# Edits to an antibody Fv against a Nostoc PAS domain-containing protein

The target was a PAS domain-containing protein from Nostoc: MVNVQARLREEYKRYQDLFEFIPNAYLVSDIQGKIQSANRASATLFNLQQRFLVNKPLVCFIAVEERQTFRCQLNQMHRSECDYMQEWILRIQPRDCEPFEAAITVAPIRDVKGNLTGLRWMVRDIHHV

The starting Fv, numbered sequentially along each chain, was: VH: QVQLQESGPGLVAPSQSLSITCTVSGFSLTDYYINWVRQPPGKGLEWLGMISYDGSTSYNSALKSRLSISKDNSKSQVFLKMNSLHTDDTARYYCARFRRHFFLYWGQGTTLTVSS VL: DIVLTQSPASLSASVGETVTITCRASGNIEYFLAWYQQKQGKSPQLLVYSADRLKDGVPSRFSGSGSGTQYSLKINSLQPEDFGSYYCQHYEDGIVTFGGGTKLEIK

This is the structural model for those sequences.
């Protein structure tokens, strides 16, 4: 009993470490795009510490001229079970630094009944060399 | 080629005002933040303030009452103004281009001496 | 505001030695730390950003590490050109902070 619980906690910590230290920028949000978790690479990419990223709407990091488009696409994902875009090419405005073109992959998180409960995001700087 | 070059008066009397100009080339001030950093002789680096691409500013709280940063995008110039100079303001003054949370490009610096 | 405390303030070492400089933050800075080298009479130069990412062109004998409030810059196999001053730097919400510096002298 106790040994099984301890091994489960160790396994959970391993998954947490993998998410945190993977070089790709990954975020998890609610269905409205409010950030619930963000790894270290995300903090670097958005130029804001992880603790300040959590609870912010992802739209805050989309360039102003593209925010309405982003909101419309997000609403369509909420209302539909259609295929998800492999990538969206959007201009990202990080905190207090220059904007960049990004490839954004979005995937739904669904419960066993198929209801949308959240979103997974992968963000990549297209011009990173 | 990204370059920053500071120019200033060199020598100023106490209680007077300072104006230092940072002239940039190879990039637009509408795209980047510019920061001012100083270094007294034999001492460490002290951040003074920054001006964002949209013109908003942030200052070192200990010096805020005496500092003003402004820019002229069309002339590619950023200006540092400091009032009520004291001998402790003697330092080398740098402008630097901020990228995310670090400084990749620095000017050579210009020396200001505050002396009677 | 975050305060950065560097140690040691000065350090003497021989060519070929390995040295470590530390930077402690007054609060969790979550890898938002950079390291600079400044040679006498020159502007600071970036070595490491985001705590452990080496700037292109910096020799691999330099490395950064750390998390939370504790960060380090390590120089393996010290070379004559490595002497000078080293600074850590943090950025948070429009405020930039520098550590007090570490002067590295070659014996």
């Amino acid at each position: 009993m106790v040994n099984v619980q301890a091994r489960l906690r160790e396994e959970y910590k391993r998954y947490q470490d993998l998410f945190e230290f993977i070089p790709n920028a990954y975020l998890v949000s609610d269905i409205q795009g409010k950030i619930q978790s963000a790894n270290r690479a995300s903090a670097t990419l958005f130029n804001l510490q992880q603790r300040f990223l959590v609870n912010k709407p992802l739209v805050c990091f989309i360039a102003v001229e593209e925010r309405q488009t982003f909101r419309c696409q997000l609403n369509q994902m909420h209302r539909s079970e259609c295929d998800y875009m492999q990538e969206w090419i959007l201009r990202i405005q990080p905190r207090d630094c220059e904007p960049f073109e990004a490839a954004i992959t979005v995937a739904p998180i669904r419960d066993v009944k198929g209801n949308l409960t959240g979103l997974r995001w992968m963000v990549r700087d297209i011009h990173h060399v | 080629q990204v370059q920053l070059q500071e120019s200033g008066p060199g020598l100023v009397a106490p209680s007077q005002s300072l104006s230092i100009t940072c002239t940039v080339s190879g990039f637009s001030l509408t795209d980047y933040y510019i920061n001012w950093v100083r270094q007294p002789p034999g001492k460490g680096l002290e951040w003074l303030g920054m001006i964002s691409y949209d013109g908003s500013t942030s200052y070192n709280s200990a010096l805020k009452s005496r500092l003003s940063i402004s820019k002229d995008n069309s002339k590619s110039q950023v200006f540092l103004k400091m009032n009520s100079l004291h001998t402790d303001d003697t330092a080398r003054y740098y402008c630097a281009r901020f990228r995310r949370h670090f400084f990749l490009y620095w000017g050579q610096g210009t020396t200001l001496t505050v002396s009677s | 505001d975050i305060v950065l405390t560097q140690s040691p303030a000065s350090l003497s070492a021989s060519v070929g030695e390995t040295v470590t400089i530390t930077c402690r933050a007054s609060g969790n800075i979550e890898y938002f730390l950079a390291w600079y080298q400044q040679k006498q009479g020159k502007s600071p130069q970036l070595l490491v950003y985001s705590a452990d990412r080496l700037k292109d062109g910096v020799p691999s004998r330099f490395s950064g590490s750390g998390s939370g409030t504790q960060y380090s810059l390590k120089i393996n196999s010290l070379q004559p050109e490595d002497f000078g001053s080293y600074y850590c730097q943090h950025y948070e919400d429009g405020i930039v902070t520098f550590g007090g510096g570490t002067k590295l002298e070659i014996k």

Nothing was measured in the laboratory; every structure and outcome was computed.

## Trial 1: VL Phe32→Ile/VL Gly94→Arg

VL Phe32, in CDR-L1, lay against target Ala43, Asn47, Leu48 and Gln49, while VL Gly94, in CDR-L3, grazed target Asp96. Replacing them with isoleucine and arginine was disfavored by the calculation. The variant could not be placed reliably on the target, so no contacts explained the result, and the starting sequence remained the working design.

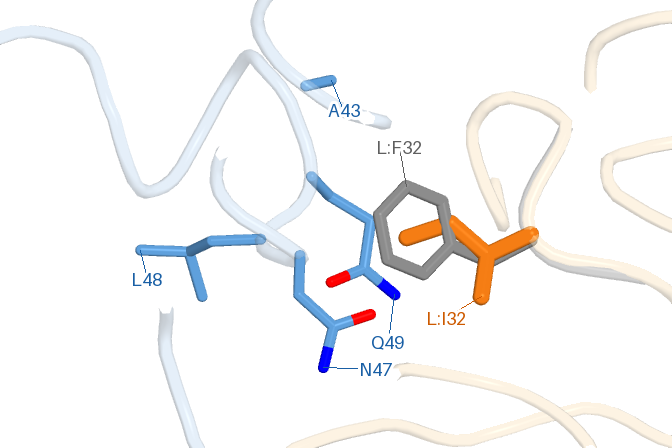
VL Phe32→Ile overlaid on the earlier pose, with the old side chain gray, the new one orange, and target Ala43, Asn47, Leu48 and Gln49 blue. Dashes in these pictures mark polar contacts in a single prediction; the text counts only contacts that most of the models share.

## Trial 2: VH Arg99→Tyr/VL Gly94→Arg

VH Arg99, in CDR-H3, formed a salt bridge with target Glu98. It became tyrosine, and VL Gly94 again became arginine. The pair was predicted to boost binding and was carried forward.

VH Tyr99 still rested on target Glu98, and VL Arg94 paired with the carboxylate of target Asp96. VH Arg100 gave up its salt bridge to target Asp125 for hydrogen bonds to the backbone of target Thr44 and Leu45. A positive charge plausibly suited this acidic target loop, although neither edit could be credited alone.

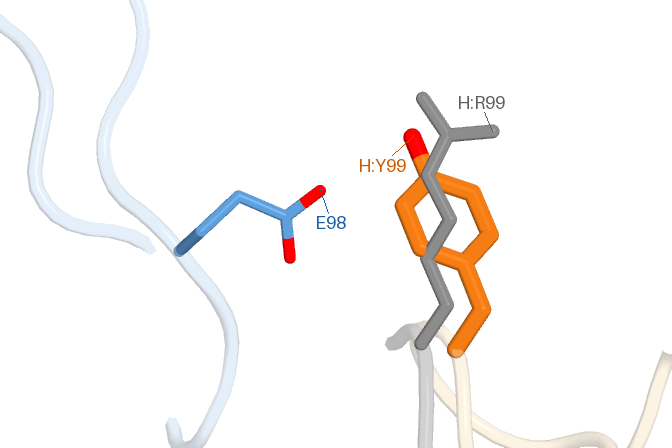
VH Arg99→Tyr beside target Glu98.

## Trial 3: VH Asp31→Glu/VL Glu30→Asp/VL Arg94→Ser

VH Asp31 hardly reached target Glu98, and VL Arg94 held target Asp96. VL Glu30 packed along target Gln49, Gln50 and Arg51, hydrogen-bonding to the backbone of the last two and forming a salt bridge with the arginine. With the first acid lengthened, the second shortened and serine at VL 94, predicted binding was much weaker. No dependable pose emerged. Serine could not replace the salt bridge to target Asp96, but the edits were not separable, and none was kept.

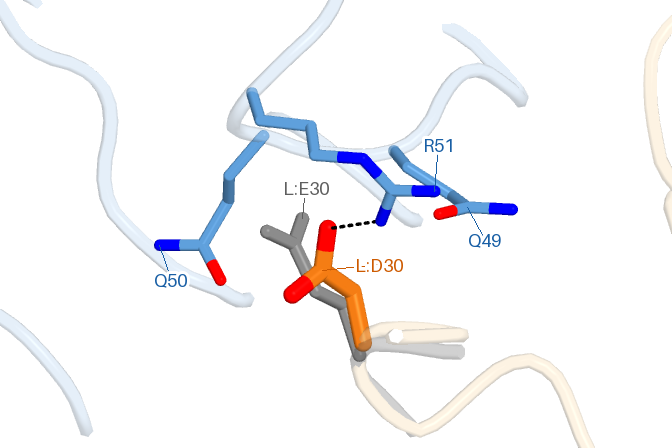
VL Glu30→Asp beside target Gln49, Gln50 and Arg51.

## Trial 4: VL Phe32→Asn/VL Asp52→Tyr

Asparagine replaced the VL Phe32 ring that covered target Ala43 and Asn47 to Gln49, and tyrosine replaced VL Asp52, the CDR-L2 salt-bridge partner of target Arg40. The variant underperformed badly in silico and was discarded. Its placement was uncertain, though giving up both a nonpolar surface and a charge pair was a reasonable explanation.

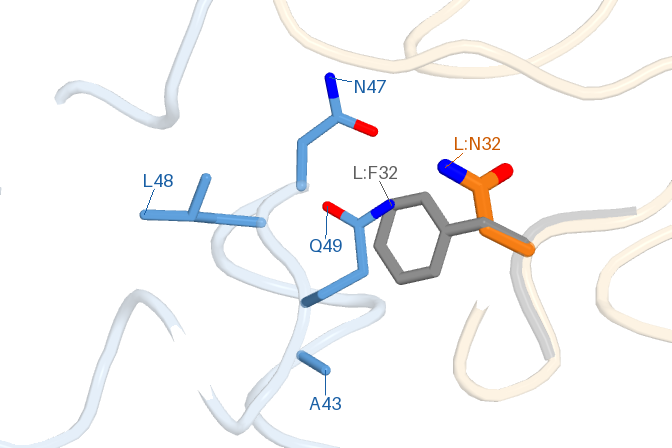
VL Phe32→Asn overlaid on the earlier pose, with target Ala43, Asn47, Leu48 and Gln49.

## Trial 5: VL Phe32→Ile

Here isoleucine alone replaced VL Phe32 against target Ala43, Asn47, Leu48 and Gln49. The calculation strongly disfavored it and yielded no trustworthy complex. With these neighbors, a smaller, branched side chain perhaps could not cover the surface that the flat ring had. The working design was unchanged.

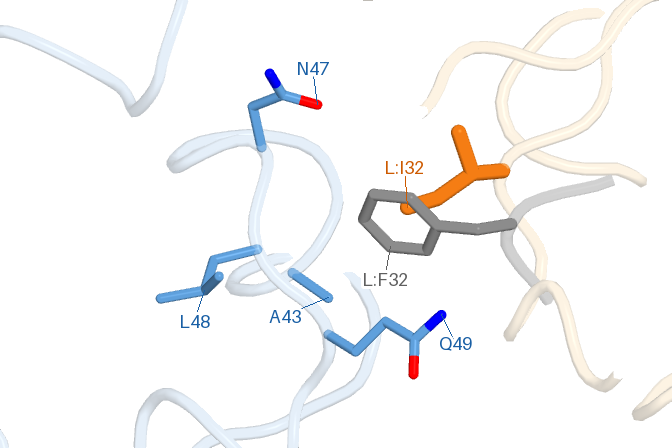
VL Phe32→Ile beside target Ala43, Asn47, Leu48 and Gln49.

## Trial 6: VL Phe32→Glu

The same VL ring, lying over target Ala43 and the loop that follows, was exchanged for glutamate. This was predicted to diminish binding sharply and was not retained. Again the pose was unresolved; a carboxylate would probably be costly to bury against these uncharged target residues.

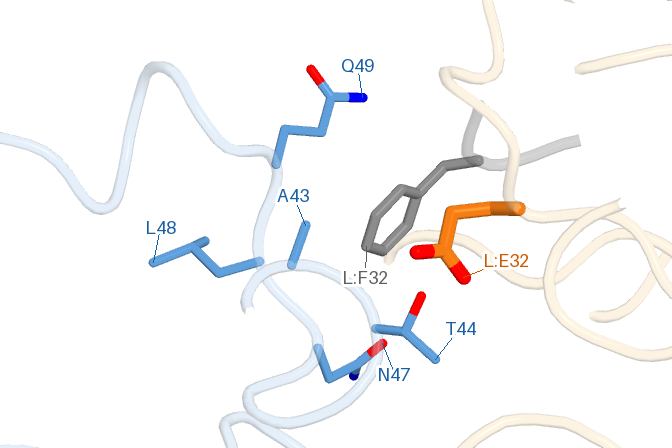
VL Phe32→Glu beside target Ala43, Thr44, Asn47, Leu48 and Gln49.

## Trial 7: VL Glu30→Gln

Glutamine preserved the length of VL Glu30 but removed the charge that faced target Arg51 and the nearby backbone. The variant was predicted to bind more weakly, and glutamate stayed. Without a reliable structure, it could only be inferred that a carboxylate served this site better than a neutral amide.

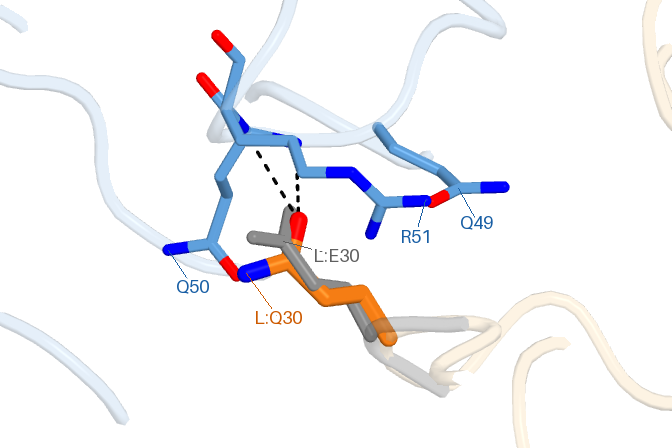
VL Glu30→Gln beside target Gln49, Gln50 and Arg51.

## Trial 8: VH Asp31→Glu/VH His101→Asn/VL Phe32→Ile

In the working design, VH Asp31 and VH His101 only brushed target Glu98 and Asn47, respectively, while VL Phe32 retained its packing around target Asn47. The variant carrying glutamate, asparagine and isoleucine at these sites outperformed it in silico and took its place.

The pose shifted. VH Asn101 hydrogen-bonded to target Asn47 and the Thr44 backbone, VL Ile32 packed against those same residues, and VH Glu31 remained peripheral. VH Arg100 released the target Thr44 and Leu45 backbone. VH Tyr33 moved its hydrogen bond from the side chain to the backbone of target Asp96 and settled against target Cys97 and Glu98.

Isoleucine, so costly alone, was thus acceptable in this company. The compact amide at VH 101 may have anchored an arrangement that accommodated it, although that edit was never isolated.

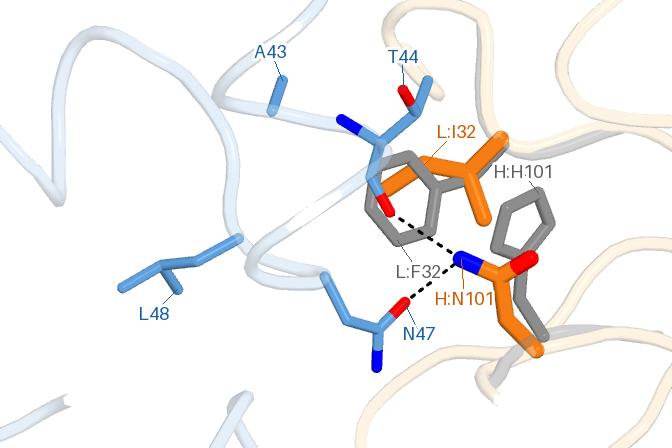
VL Phe32→Ile and VH His101→Asn, with the old binder overlaid on the new pose, beside target Ala43, Thr44, Asn47 and Leu48.

## Trial 9: VH Tyr32→Lys/VH Phe98→Trp

VH Tyr32 and VH Phe98 both made only marginal contact with target Glu98. With lysine at the first and the larger tryptophan at the second, predicted binding fell steeply, and both edits were dropped. No credible pose was obtained, and such slight original contacts did not account for the loss.

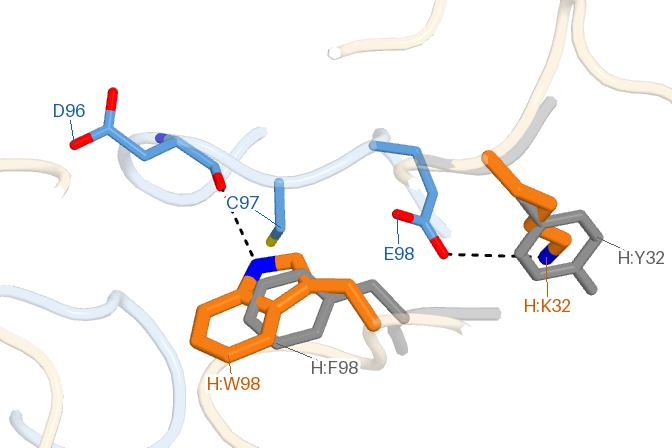
VH Phe98→Trp and VH Tyr32→Lys near target Asp96, Cys97 and Glu98.

## Trial 10: VL Glu30→Asp

By now VL Glu30 packed against target Gln49 and Gln50 and hydrogen-bonded to the Gln50 backbone, without its former salt bridge. Shortening it to aspartate was favored by the calculation, giving a new working design. The contacts were the same and so did not explain the gain. The shorter acid may have held them with less loss of flexibility, a benefit not evident in the different setting of trial 3.

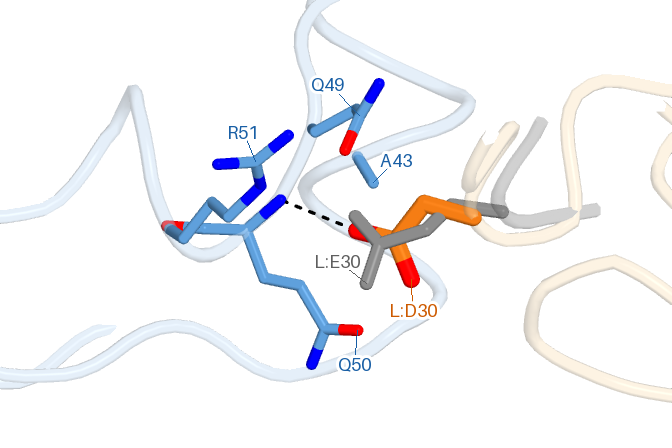
VL Glu30→Asp beside target Ala43, Gln49, Gln50 and Arg51.

## Trial 11: VH Tyr99→Lys/VL Tyr31→Trp/VL Arg53→Phe

VH Tyr99 now hydrogen-bonded to target Asp125 and touched target Val129, and VL Tyr31 leaned on target Arg40. VL Arg53 packed against target Pro23 and bonded to its backbone, despite lying near the like charge of target Arg40. Substituting lysine, tryptophan and phenylalanine, respectively, was predicted to diminish binding, so the working design stood.

VH Lys99 formed a salt bridge with target Asp125, VL Trp31 additionally reached target Gln50, and VL Phe53 kept the packing but not the hydrogen bond. Despite further gains elsewhere, VL Asp30 lost its packing on target Gln50, and VL Lys55 and Asp56 let go of target Val129. These losses may have outweighed the new contacts.

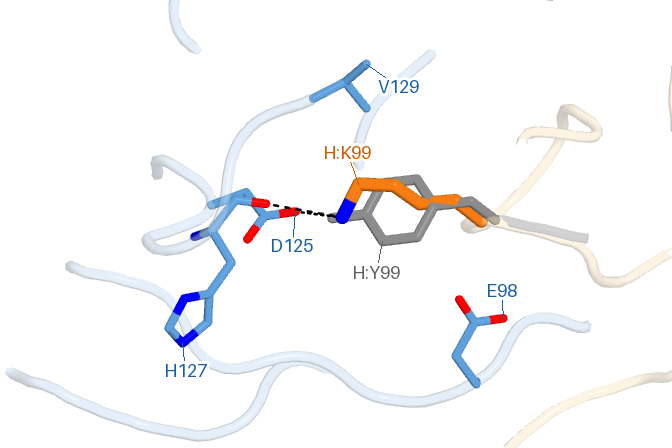
VH Tyr99→Lys beside target Glu98, Asp125, His127 and Val129.

## Trial 12: VH Arg100→Tyr

VH Arg100 packed against target Phe100, bonded through its backbone to target Glu98, and had regained its salt bridge with target Asp125. With tyrosine there, the Fv was predicted to bind far more weakly, and arginine was retained.

Tyrosine preserved the packing and backbone bond but not the salt bridge, which pointed to charge as the missing ingredient. Packing also lapsed between VL Asp30 and target Gln50, and between VL Arg53 and target Pro23.

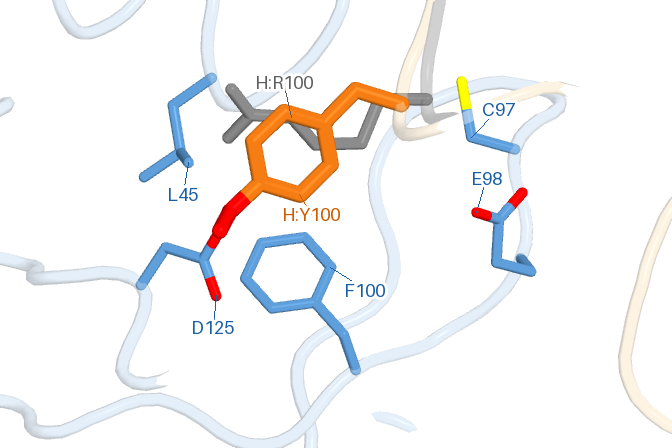
VH Arg100→Tyr beside target Leu45, Cys97, Glu98, Phe100 and Asp125.

## Trial 13: VH Leu104→Tyr/VL Arg94→Gly

Tyrosine replaced VH Leu104, which scarcely met target Val129, and VL Arg94, now packed against target Asp96, reverted to glycine. The calculation heavily disfavored the pair, which was set aside. The complex could not be modelled with confidence. As in trial 3, removing VL Arg94 accompanied a large decline, but the added bulk at VH 104 could equally have been responsible.

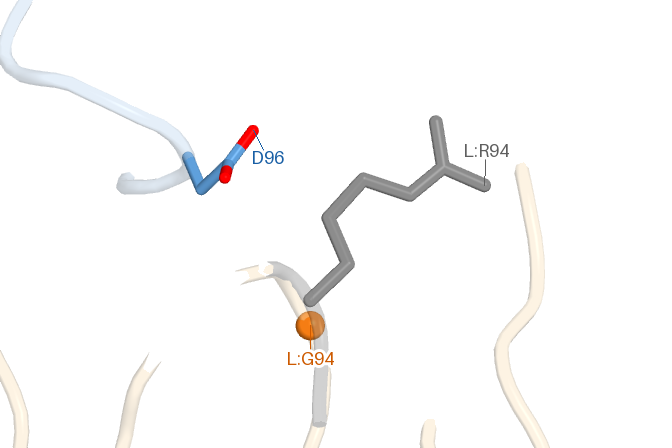
VL Arg94→Gly beside target Asp96.

## Trial 14: VH Phe102→Glu

VH Phe102, in CDR-H3, made a nonpolar contact with target Val129. Changing it to glutamate left predicted binding much weaker, and the edit was rejected.

VH Glu102 found no steady partner, and VL Tyr49, Lys55 and Asp56 all lost target Val129 as well. New contacts from VH Tyr32 to target His127 and from VH Tyr99 to target Glu98 did not compensate. The phenyl ring apparently helped both chains form a seat for the valine.

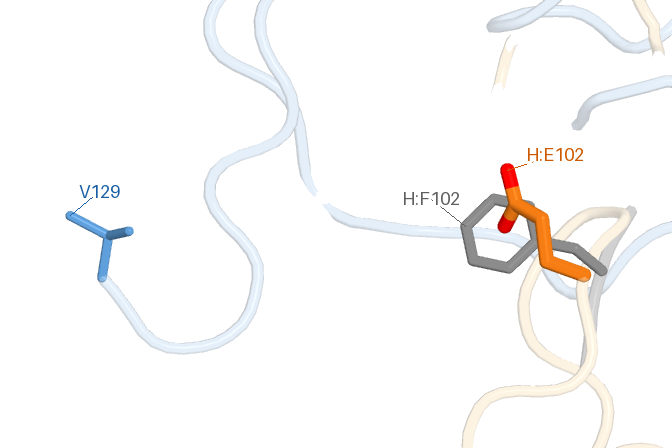
VH Phe102→Glu beside target Val129.

## Trial 15: VH Tyr99→Phe/VL Ser50→Gly/VL Tyr91→Trp

These edits removed three hydroxyl groups. VH Tyr99 bonded to target Asp125; VL Ser50 touched target Thr44 and bonded through its backbone to target Arg40; and VL Tyr91 packed on target Asn47 and Asp96, bonding to the latter's backbone. The variant underperformed by a wide margin in silico and went no further. Lost hydrogen bonds or crowding by tryptophan were possible causes, but there was no reliable pose to distinguish them.

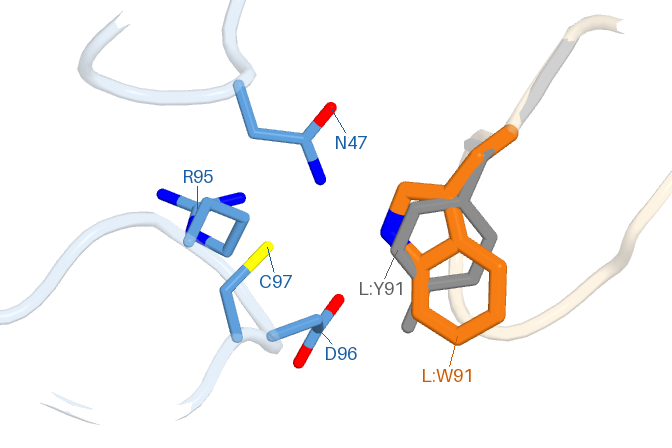
VL Tyr91→Trp beside target Asn47, Arg95, Asp96 and Cys97.

## Trial 16: VH Phe98→Met

Flexible methionine replaced VH Phe98, at the base of CDR-H3 and only just within reach of target Glu98. The variant was predicted to bind more tightly and became the working design. VH Met98 was equally remote, and VH Tyr33 lost its packing on target Glu98, so the contacts offered no explanation. An indirect effect on how the loop was supported was possible.

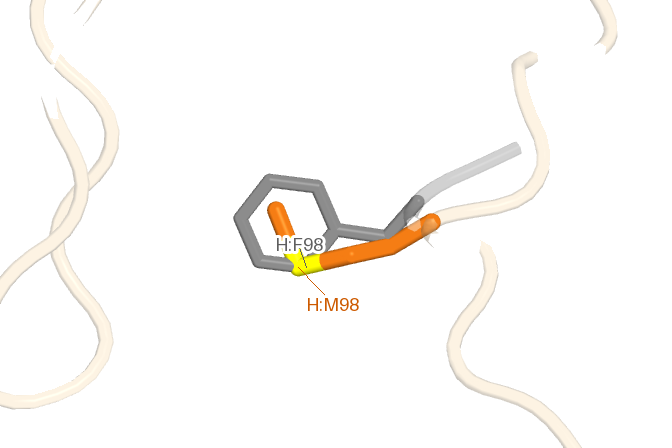
VH Phe98→Met, with no target residue close enough to be drawn.

## Trial 17: VH Phe102→Trp/VL Tyr91→Leu

VH Phe102, against target Val129, was enlarged to tryptophan. VL Tyr91, which packed on target Asn47, Asp96 and Cys97 and bonded to the Asp96 backbone, became leucine. Predicted binding was weaker, and neither edit was adopted.

VH Trp102 made no lasting target contact, and VL Leu91 only skimmed the tyrosine's former partners. Extra packing by VH Tyr33, VH Asn101 and VL Ile32 was insufficient. Both sites seemed to need a particular shape as well as hydrophobicity, though their contributions were not separated.

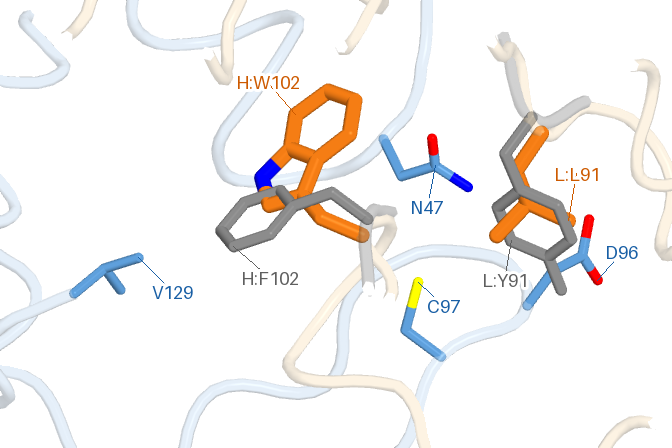
VL Tyr91→Leu and VH Phe102→Trp beside target Asn47, Asp96, Cys97 and Val129.

## The final design

The best design came from trial 16 and carried VH Asp31→Glu/Phe98→Met/Arg99→Tyr/His101→Asn and VL Glu30→Asp/Phe32→Ile/Gly94→Arg. It was predicted to bind far more tightly than the starting Fv, with a confidently modelled interface.

Its sequence was: VH: QVQLQESGPGLVAPSQSLSITCTVSGFSLTEYYINWVRQPPGKGLEWLGMISYDGSTSYNSALKSRLSISKDNSKSQVFLKMNSLHTDDTARYYCARMYRNFFLYWGQGTTLTVSS VL: DIVLTQSPASLSASVGETVTITCRASGNIDYILAWYQQKQGKSPQLLVYSADRLKDGVPSRFSGSGSGTQYSLKINSLQPEDFGSYYCQHYEDRIVTFGGGTKLEIK

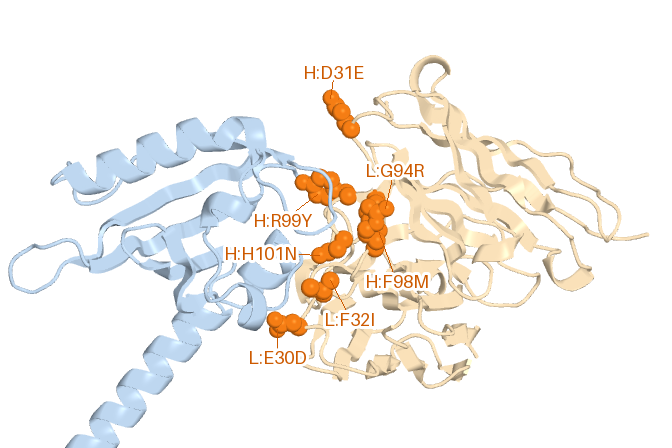
The final complex, with the target pale blue, the binder pale orange, and side chains that differ from the start shown as orange spheres.

## What the target wants from a binder

The clearest preferences in the predictions came from single edits. They favored arginine at VH 100, pairing with target Asp125 and packing on target Phe100, and phenylalanine at VH 102 against target Val129. VL 30 did best as an acid near the target Gln50 backbone, with aspartate preferred in the later pose. Methionine was favored at VH 98 for reasons the contacts did not reveal.

Around target Thr44 and Asn47, the calculations favored a nonpolar residue at VL 32, with isoleucine succeeding only alongside VH Asn101 and VH Glu31. Combined edits gave more tentative support to VL Tyr91 and VL Arg94 at target Asp96, VH Tyr99 at target Asp125, and VL Asp52 at target Arg40.

The predictions argued against acids at VL 32 or VH 102, neutralizing VH 100 or VL 30, and disturbing the contacts around target Val129. Every variant that introduced tryptophan also fared worse, although always in combination with other edits.